User: The target is ParE, the toxin of a ParDE type II toxin-antitoxin system from Actinomyces. Where does this antibody Fv sit on it?

Target: MRSYVVRYLPRAQQELADAGLSVLEVSGDVDSAVRTVRHIVTVINSLSTMPSRHRVYTPSRSLSREYRYVRADQHLAFYWVDDESATVTVVRIIHVRADISRHLE

Starting Fv: VH: QVQLVQSGAEVKKPGSSVKVSCKASGGLLLLYYIGWVRQAPGQGLEWMGVISLFDGKTDYPQRFQGRVTITADESTATAYMELRSLRSDDTAVYYCARRSLLSTDDGDDYYWGQGTLVTVSS VL: DIQMTQSPSSLSASVGDRVTITCRASDMISKSLNWYQHKPGEAPKLLIYSASNLQTGVPSRFSGSGSGTDFTLTINNLQPEDFATYYCQQSYPRISSFGGGTKVEIK

Predicted complex (target, then binder):
Amino acid sequence: MRSYVVRYLPRAQQELADAGLSVLEVSGDVDSAVRTVRHIVTVINSLSTMPSRHRVYTPSRSLSREYRYVRADQHLAFYWVDDESATVTVVRIIHVRADISRHLE
Amino acid sequence: QVQLVQSGAEVKKPGSSVKVSCKASGGLLLLYYIGWVRQAPGQGLEWMGVISLFDGKTDYPQRFQGRVTITADESTATAYMELRSLRSDDTAVYYCARRSLLSTDDGDDYYWGQGTLVTVSS
Amino acid sequence: DIQMTQSPSSLSASVGDRVTITCRASDMISKSLNWYQHKPGEAPKLLIYSASNLQTGVPSRFSGSGSGTDFTLTINNLQPEDFATYYCQQSYPRISSFGGGTKVEIK
């Protein structure tokens, strides 16, 4: 079983923090915010093994790279897999109700 | 932007303890390691330990094991460092610093608090 | 704990000089090494991370090299604001240590 290094682009790091802060703002409950962020990170950490098992995003328009994604509750994590370097790069963390086509290039 | 604001200077007697706070404005501590570093007068920087709220774990270098306790409270976005059984050579400026627990390009211990002078004298 | 041995402990230099500071780890740390600049009354400032990456906003006259156990910080064309103490740091997330520091003084 090959192990991949999972890393985050700066935009994805910010979006992860924003997801937690958004839950805190809406609920007023720190425990809910912590649980949301911990869940997203746990799902993303699972990409260290077999990261190509998840769906490829099929856009309505051409994108510059192939994106795969995984769902964590109300968020999607979009990522690239580079098998040569054994690296998973988390590019975006977007709410499931957002317009995904406007957030990917 | 996130800032780390530390509690004010303290004067302590030998044998007592001190607890320095480090408040992260505008954010969750969950995504960060919070580390503590001190510098005694005329000395270099000395690592004291770290906490992560993500897994609730702390790590301390051997020389501080048993004397230092690092805690954090996510509801107030505040980390604490307590040093017990103070001696005169514990007089130092104490810093907190944060780094992302996520694998990133940004380097380690990216933001530092302003420092807290703790003076131990009789 | 990994011991970081930094040399020299101090040096005297003139504006415009090239300065080299070395740091040796007691065990392999790959590229997990940072360089800091520290001036009295200020918090340490990160210059170089992951052995060779220049931190945003740091002048390009600073550079870092090395991997494994032997690392070097180089300051080209030394400027008046560069007179400070420099520290290397082994920067694993949960275990860290600093070198003893190198004080760079005006000649």

Expert: It covers a largely hydrophobic helical surface and the neighboring strand around target R7 and Y8. Heavy-chain CDR-H1 and CDR-H2 meet the helices, while CDR-H3 reaches the strand. All structures and outcomes here are computed, and none has been checked by experiment. Numbering is sequential along each chain.

User: What does heavy-chain L30P do?

Expert: Predicted affinity decreases. The CDR-H1 leucine rests against target V34 and V37, whereas the proline candidate cannot be placed reliably. Proline may distort the loop.

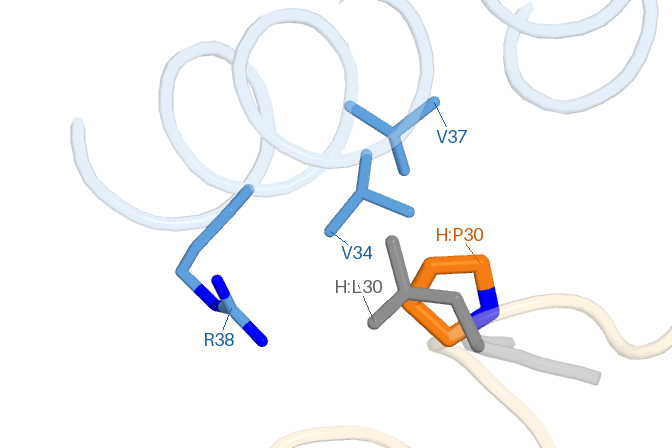
Heavy-chain L30P is overlaid on the parent pose, with the old side chain gray, the new one orange, and target V34, V37 and R38 blue. The close-ups each come from a single predicted structure, whose polar contacts are dashed; the text counts only contacts that most of the models share.

User: And heavy-chain S103K?

Expert: This change is computed to be favorable and enters the parent sequence, the best design so far. Both CDR-H3 residues lie against target R7 and hydrogen-bond to target Y8, backbone to backbone, so the contacts leave the gain unexplained.

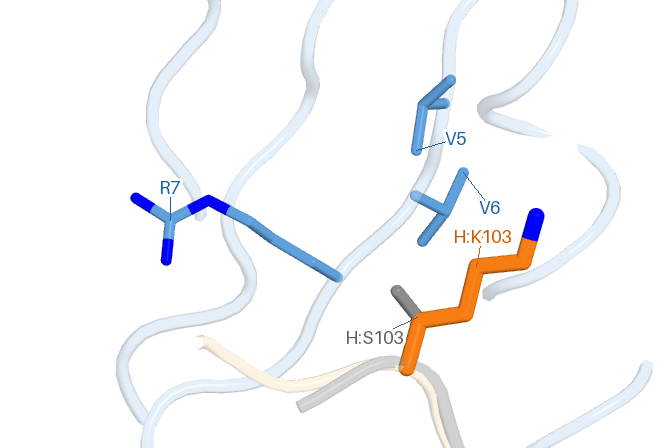
Heavy-chain S103K is shown with target V5, V6 and R7.

User: What about heavy-chain L53Y+F54V+T104E?

Expert: Predicted affinity decreases sharply. In the parent, heavy-chain L53 and F54 make backbone hydrogen bonds to target R38, F54 also touches target V41, and heavy-chain T104 meets target Q13. The candidate has no dependable binding mode, and no single change can be blamed.

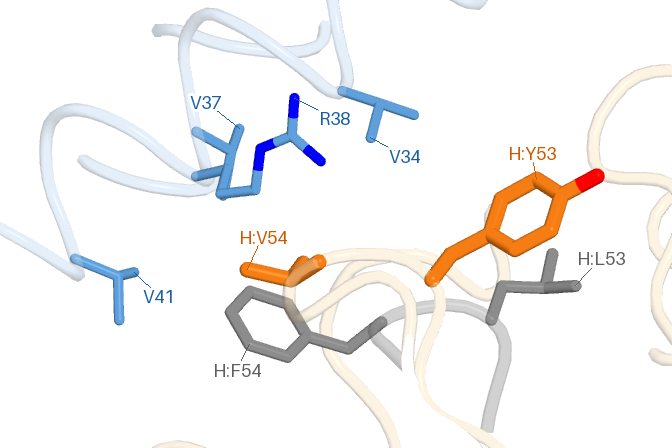
Heavy-chain L53Y and F54V appear with target V34, V37, R38 and V41.

User: How does heavy-chain K103E fare?

Expert: Predicted affinity is about the same, so lysine stays. Glutamate keeps the contact with target R7 and the backbone bond to target Y8, suggesting that the sign of the charge matters little here.

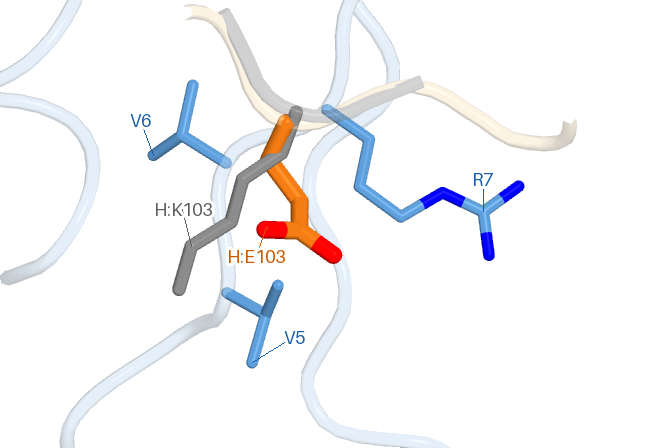
Heavy-chain K103E is drawn beside target V5, V6 and R7.

User: What happens with heavy-chain L30V?

Expert: This candidate is expected to be a much stronger binder and becomes the parent sequence. Valine touches target V34 and V37 as leucine does, and heavy-chain framework residue E74 now reaches target V34. The shorter hydrophobic side chain may let the antibody settle closer.

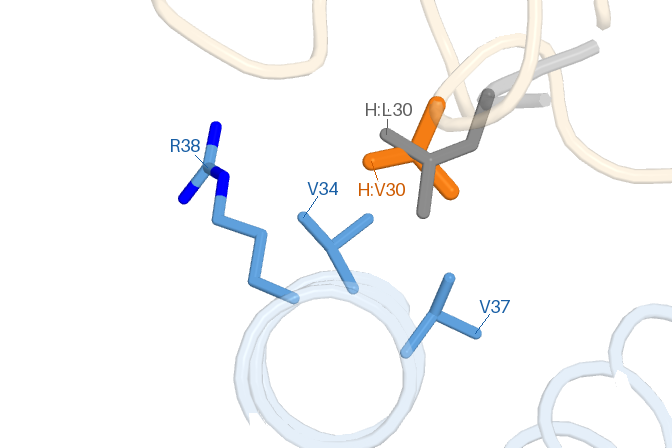
Heavy-chain L30V is shown with target V34, V37 and R38.

User: And heavy-chain G27R+V30E+F54D?

Expert: The combination is computed to be highly unfavorable. Heavy-chain G27 only grazes target L21, but heavy-chain V30 and F54 cover target V34, V37 and V41. The candidate lacks a credible placement, plausibly because burying carboxylates there is costly, though the changes are not separated.

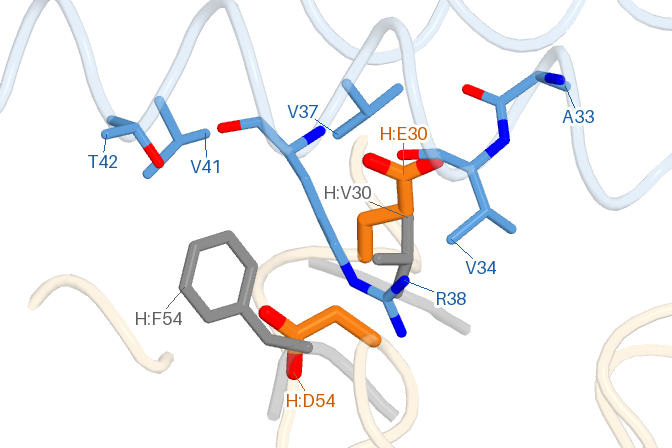
Heavy-chain V30E and F54D are overlaid on the parent pose near target V34, V37, R38 and V41.

User: What does heavy-chain D105V do?

Expert: It is computed to be roughly neutral and is not kept. A salt bridge to target R7 gives way to packing against target R7 and L9 and a backbone bond to target Y8. These effects may cancel.

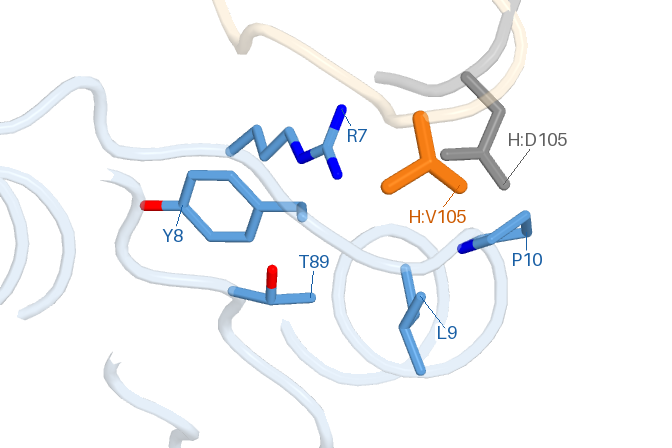
Heavy-chain D105V appears with target R7, Y8, L9 and P10.

User: How about heavy-chain L28W+F54E+T104H?

Expert: A weaker binder is expected. Leucine 28 touches target G20 and A33, while tryptophan spreads further across the helices and hydrogen-bonds to the target A17 backbone. Histidine leans on target Q13. However, glutamate keeps only the backbone bond to target R38, losing phenylalanine's packing, and heavy-chain L31, E74 and L102 lose contact with target A17, V30 and Q13, respectively. The losses seem to outweigh the gains.

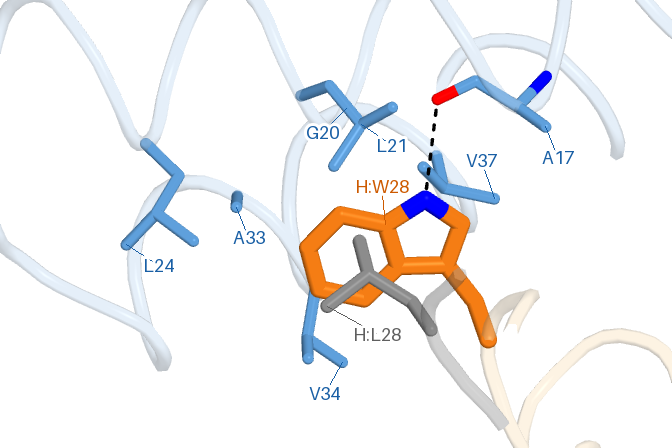
Heavy-chain L28W is shown among target A17, G20, L21, L24, A33, V34 and V37.

User: And heavy-chain G107E?

Expert: Predicted affinity holds about level, and glycine stays. Neither residue makes lasting contact with the target from this part of CDR-H3.

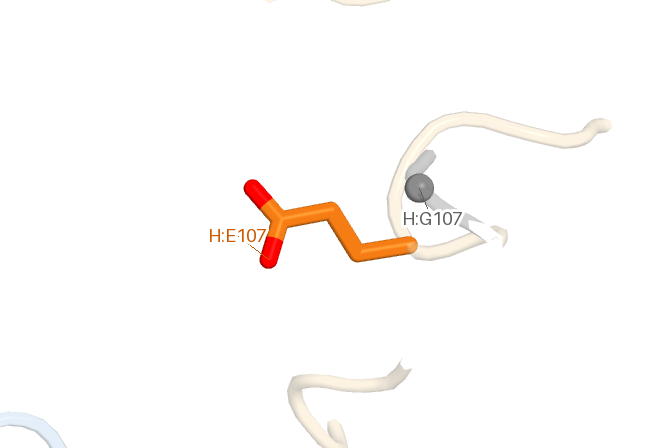
Heavy-chain G107E is shown with no target residue close enough to draw.

User: What about heavy-chain Y32L?

Expert: Predicted affinity decreases greatly. This CDR-H1 tyrosine merely brushes target Q13, yet the leucine candidate has no reliable placement. Direct contacts do not explain this; the ring may support the binding loops.

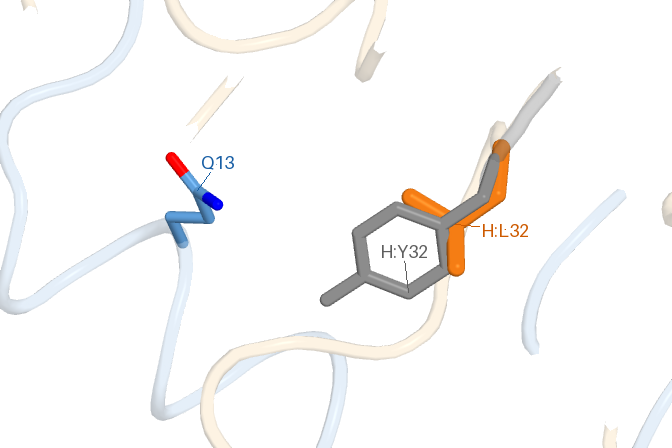
Heavy-chain Y32L is overlaid on the parent pose beside target Q13.

User: How does heavy-chain L31P+T104V+D105N fare?

Expert: It is expected to be a far weaker binder. In the parent, heavy-chain L31 nestles among target L16, A17 and V37, heavy-chain T104 skims the surface, and heavy-chain D105 pairs with target R7. The candidate's position is uncertain. Proline may disrupt the hydrophobic cluster, but its effect is not isolated.

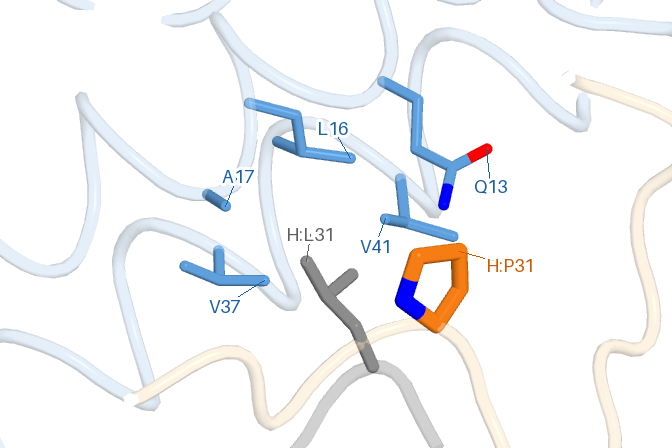
Heavy-chain L31P is overlaid on the parent pose near target L16, A17 and V37.

User: And heavy-chain F54I?

Expert: A comparable binder is expected, so phenylalanine remains. Isoleucine preserves the backbone bond to target R38 and the packing against target R38 and V41, suggesting that an aromatic ring is unnecessary.

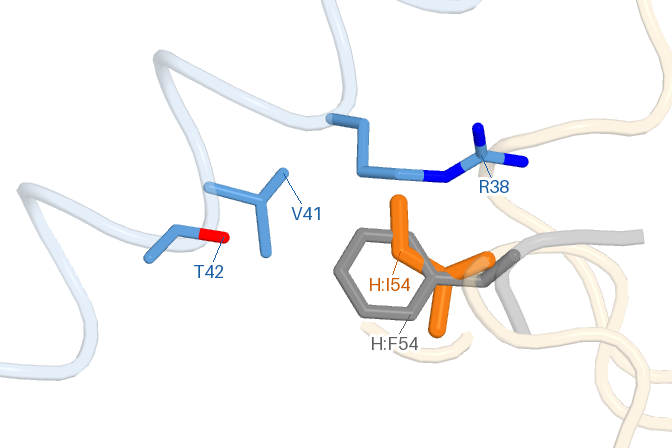
Heavy-chain F54I appears with target R38, V41 and T42.

User: What does heavy-chain L28N do?

Expert: The change is computed to be strongly unfavorable. Leucine lies over target G20 and A33, whereas asparagine yields no trustworthy pose. A polar amide probably suits this nonpolar patch poorly.

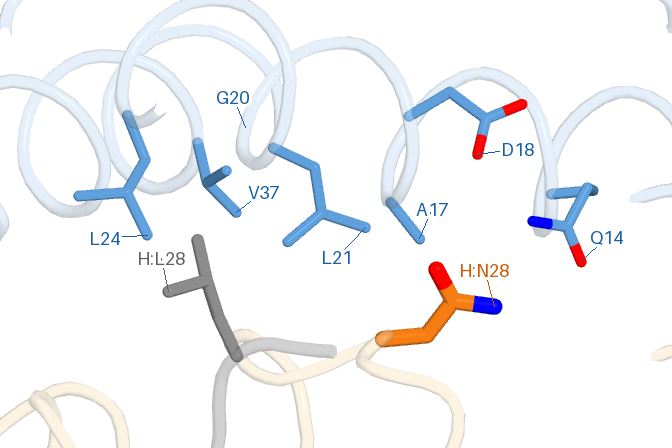
Heavy-chain L28N is overlaid on the parent pose near target A17, G20, L21 and L24.

User: How about heavy-chain L53R+L102M+K103E?

Expert: Predicted affinity decreases. Arginine retains the backbone bond to target R38, and methionine keeps leucine's contacts with target Y8, Q13 and L16. Glutamate gains a salt bridge to target R7 while heavy-chain D105 loses its own. The acids may compete, but K103E alone is neutral in an earlier parent, so the cause remains unclear.

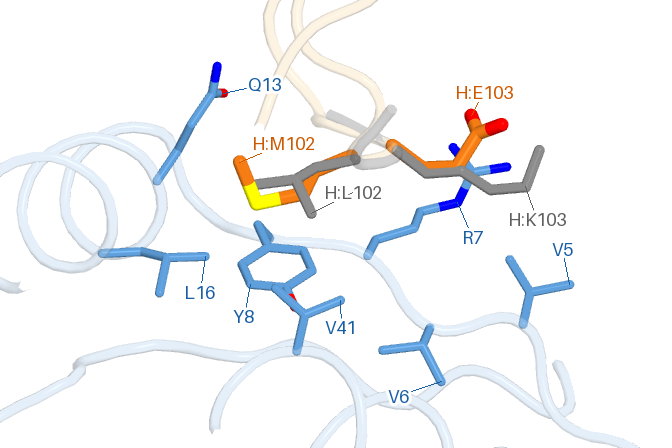
Heavy-chain L102M and K103E are shown with target R7, Y8, Q13 and L16.

User: And heavy-chain T104M?

Expert: Predicted affinity is essentially unchanged, and threonine stays. Methionine turns glancing contacts with target Y8 and Q13 into fuller packing. Heavy-chain L102 also reaches target V41, and heavy-chain D105 engages target Y8 and L9, yet these additions bring no clear benefit.

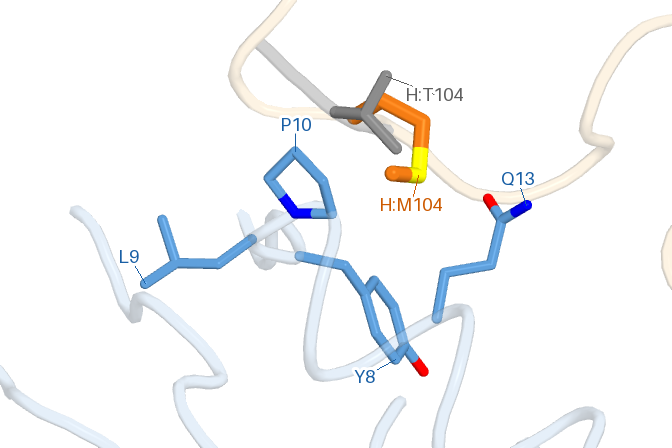
Heavy-chain T104M appears with target Y8, L9, P10 and Q13.

User: What happens with heavy-chain T104L+D105V+D108P?

Expert: Predicted affinity increases, and all three changes join the parent sequence. Leucine sits more fully against target Y8 and Q13. Valine trades the salt bridge for packing against target R7 and L9 and a backbone bond to target Y8. Heavy-chain L102 gains target V41, and heavy-chain D109 hydrogen-bonds to target Q13. Position 108 has no persistent target contact either way, though proline may stiffen the loop. The credit belongs to the combination.

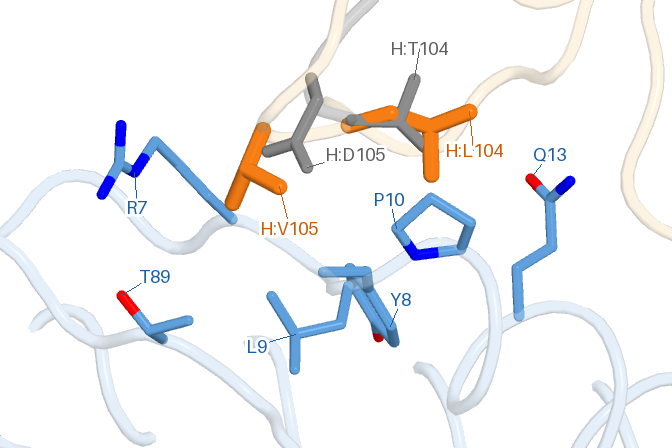
Heavy-chain T104L and D105V are shown with target R7, Y8, L9 and Q13.

User: And heavy-chain L53G+L101V+D106G?

Expert: The set is computed to be about neutral and is not adopted. Before and after, heavy-chain position 53 only grazes target R38, and 101 has no stable contact. Glycine 106 gives up target P10, heavy-chain V105 replaces L104 in packing against target Y8, and heavy-chain D109 loses its bond to target Q13. The lost contacts appear dispensable in this setting.

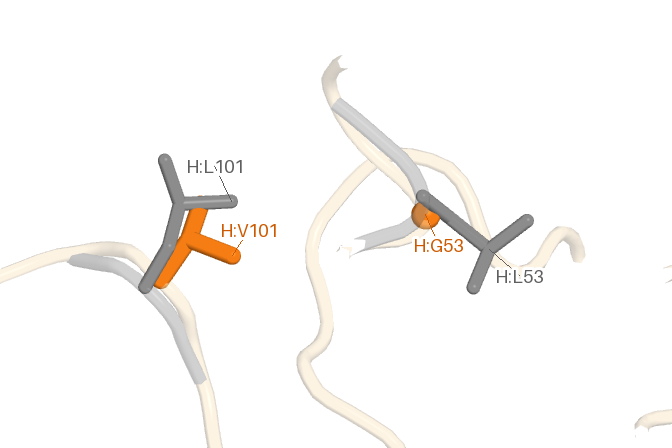
Heavy-chain L53G and L101V are shown with no target residue near enough to draw.

User: Which design is best overall?

Expert: The one carrying heavy-chain L30V+S103K+T104L+D105V+D108P, with the light-chain sequence unchanged. It is expected to be a far stronger binder than the starting Fv, and its interface is modelled with confidence.

Final Fv: VH: QVQLVQSGAEVKKPGSSVKVSCKASGGLLVLYYIGWVRQAPGQGLEWMGVISLFDGKTDYPQRFQGRVTITADESTATAYMELRSLRSDDTAVYYCARRSLLKLVDGPDYYWGQGTLVTVSS VL: DIQMTQSPSSLSASVGDRVTITCRASDMISKSLNWYQHKPGEAPKLLIYSASNLQTGVPSRFSGSGSGTDFTLTINNLQPEDFATYYCQQSYPRISSFGGGTKVEIK

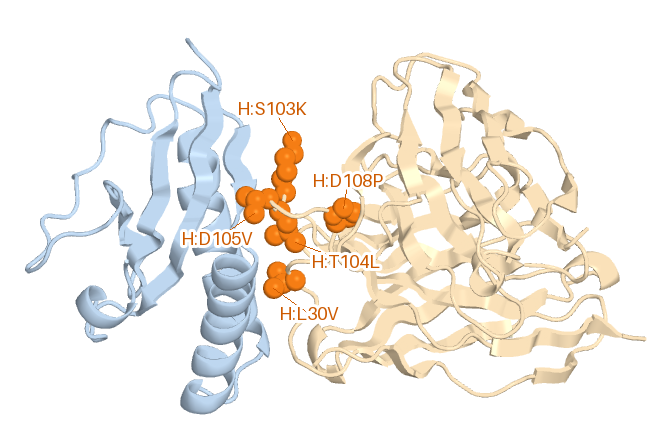
The whole complex shows the target in pale blue and the binder in pale orange, with side chains that differ from the start as orange spheres.

User: What does this target want from a binder?

Expert: Against the helices, the predictions favor hydrophobic heavy-chain residues of suitable size: leucine at 28 and 31, valine at 30, and phenylalanine or isoleucine at 54. They also favor keeping heavy-chain Y32, despite its slight contact.

Along the strand, they favor backbone pairing with target Y8 through heavy-chain 103 and 105, with nonpolar packing from heavy-chain L102, L104 and V105. Lysine and glutamate serve about equally at 103, and the gain from L104 and V105 is seen only together with heavy-chain P108.

The predictions argue against proline at heavy-chain 30, asparagine at 28 and leucine at 32. Acidic residues at heavy-chain 30 or 54 and proline at 31 also look worth avoiding, though that evidence comes only from combined changes.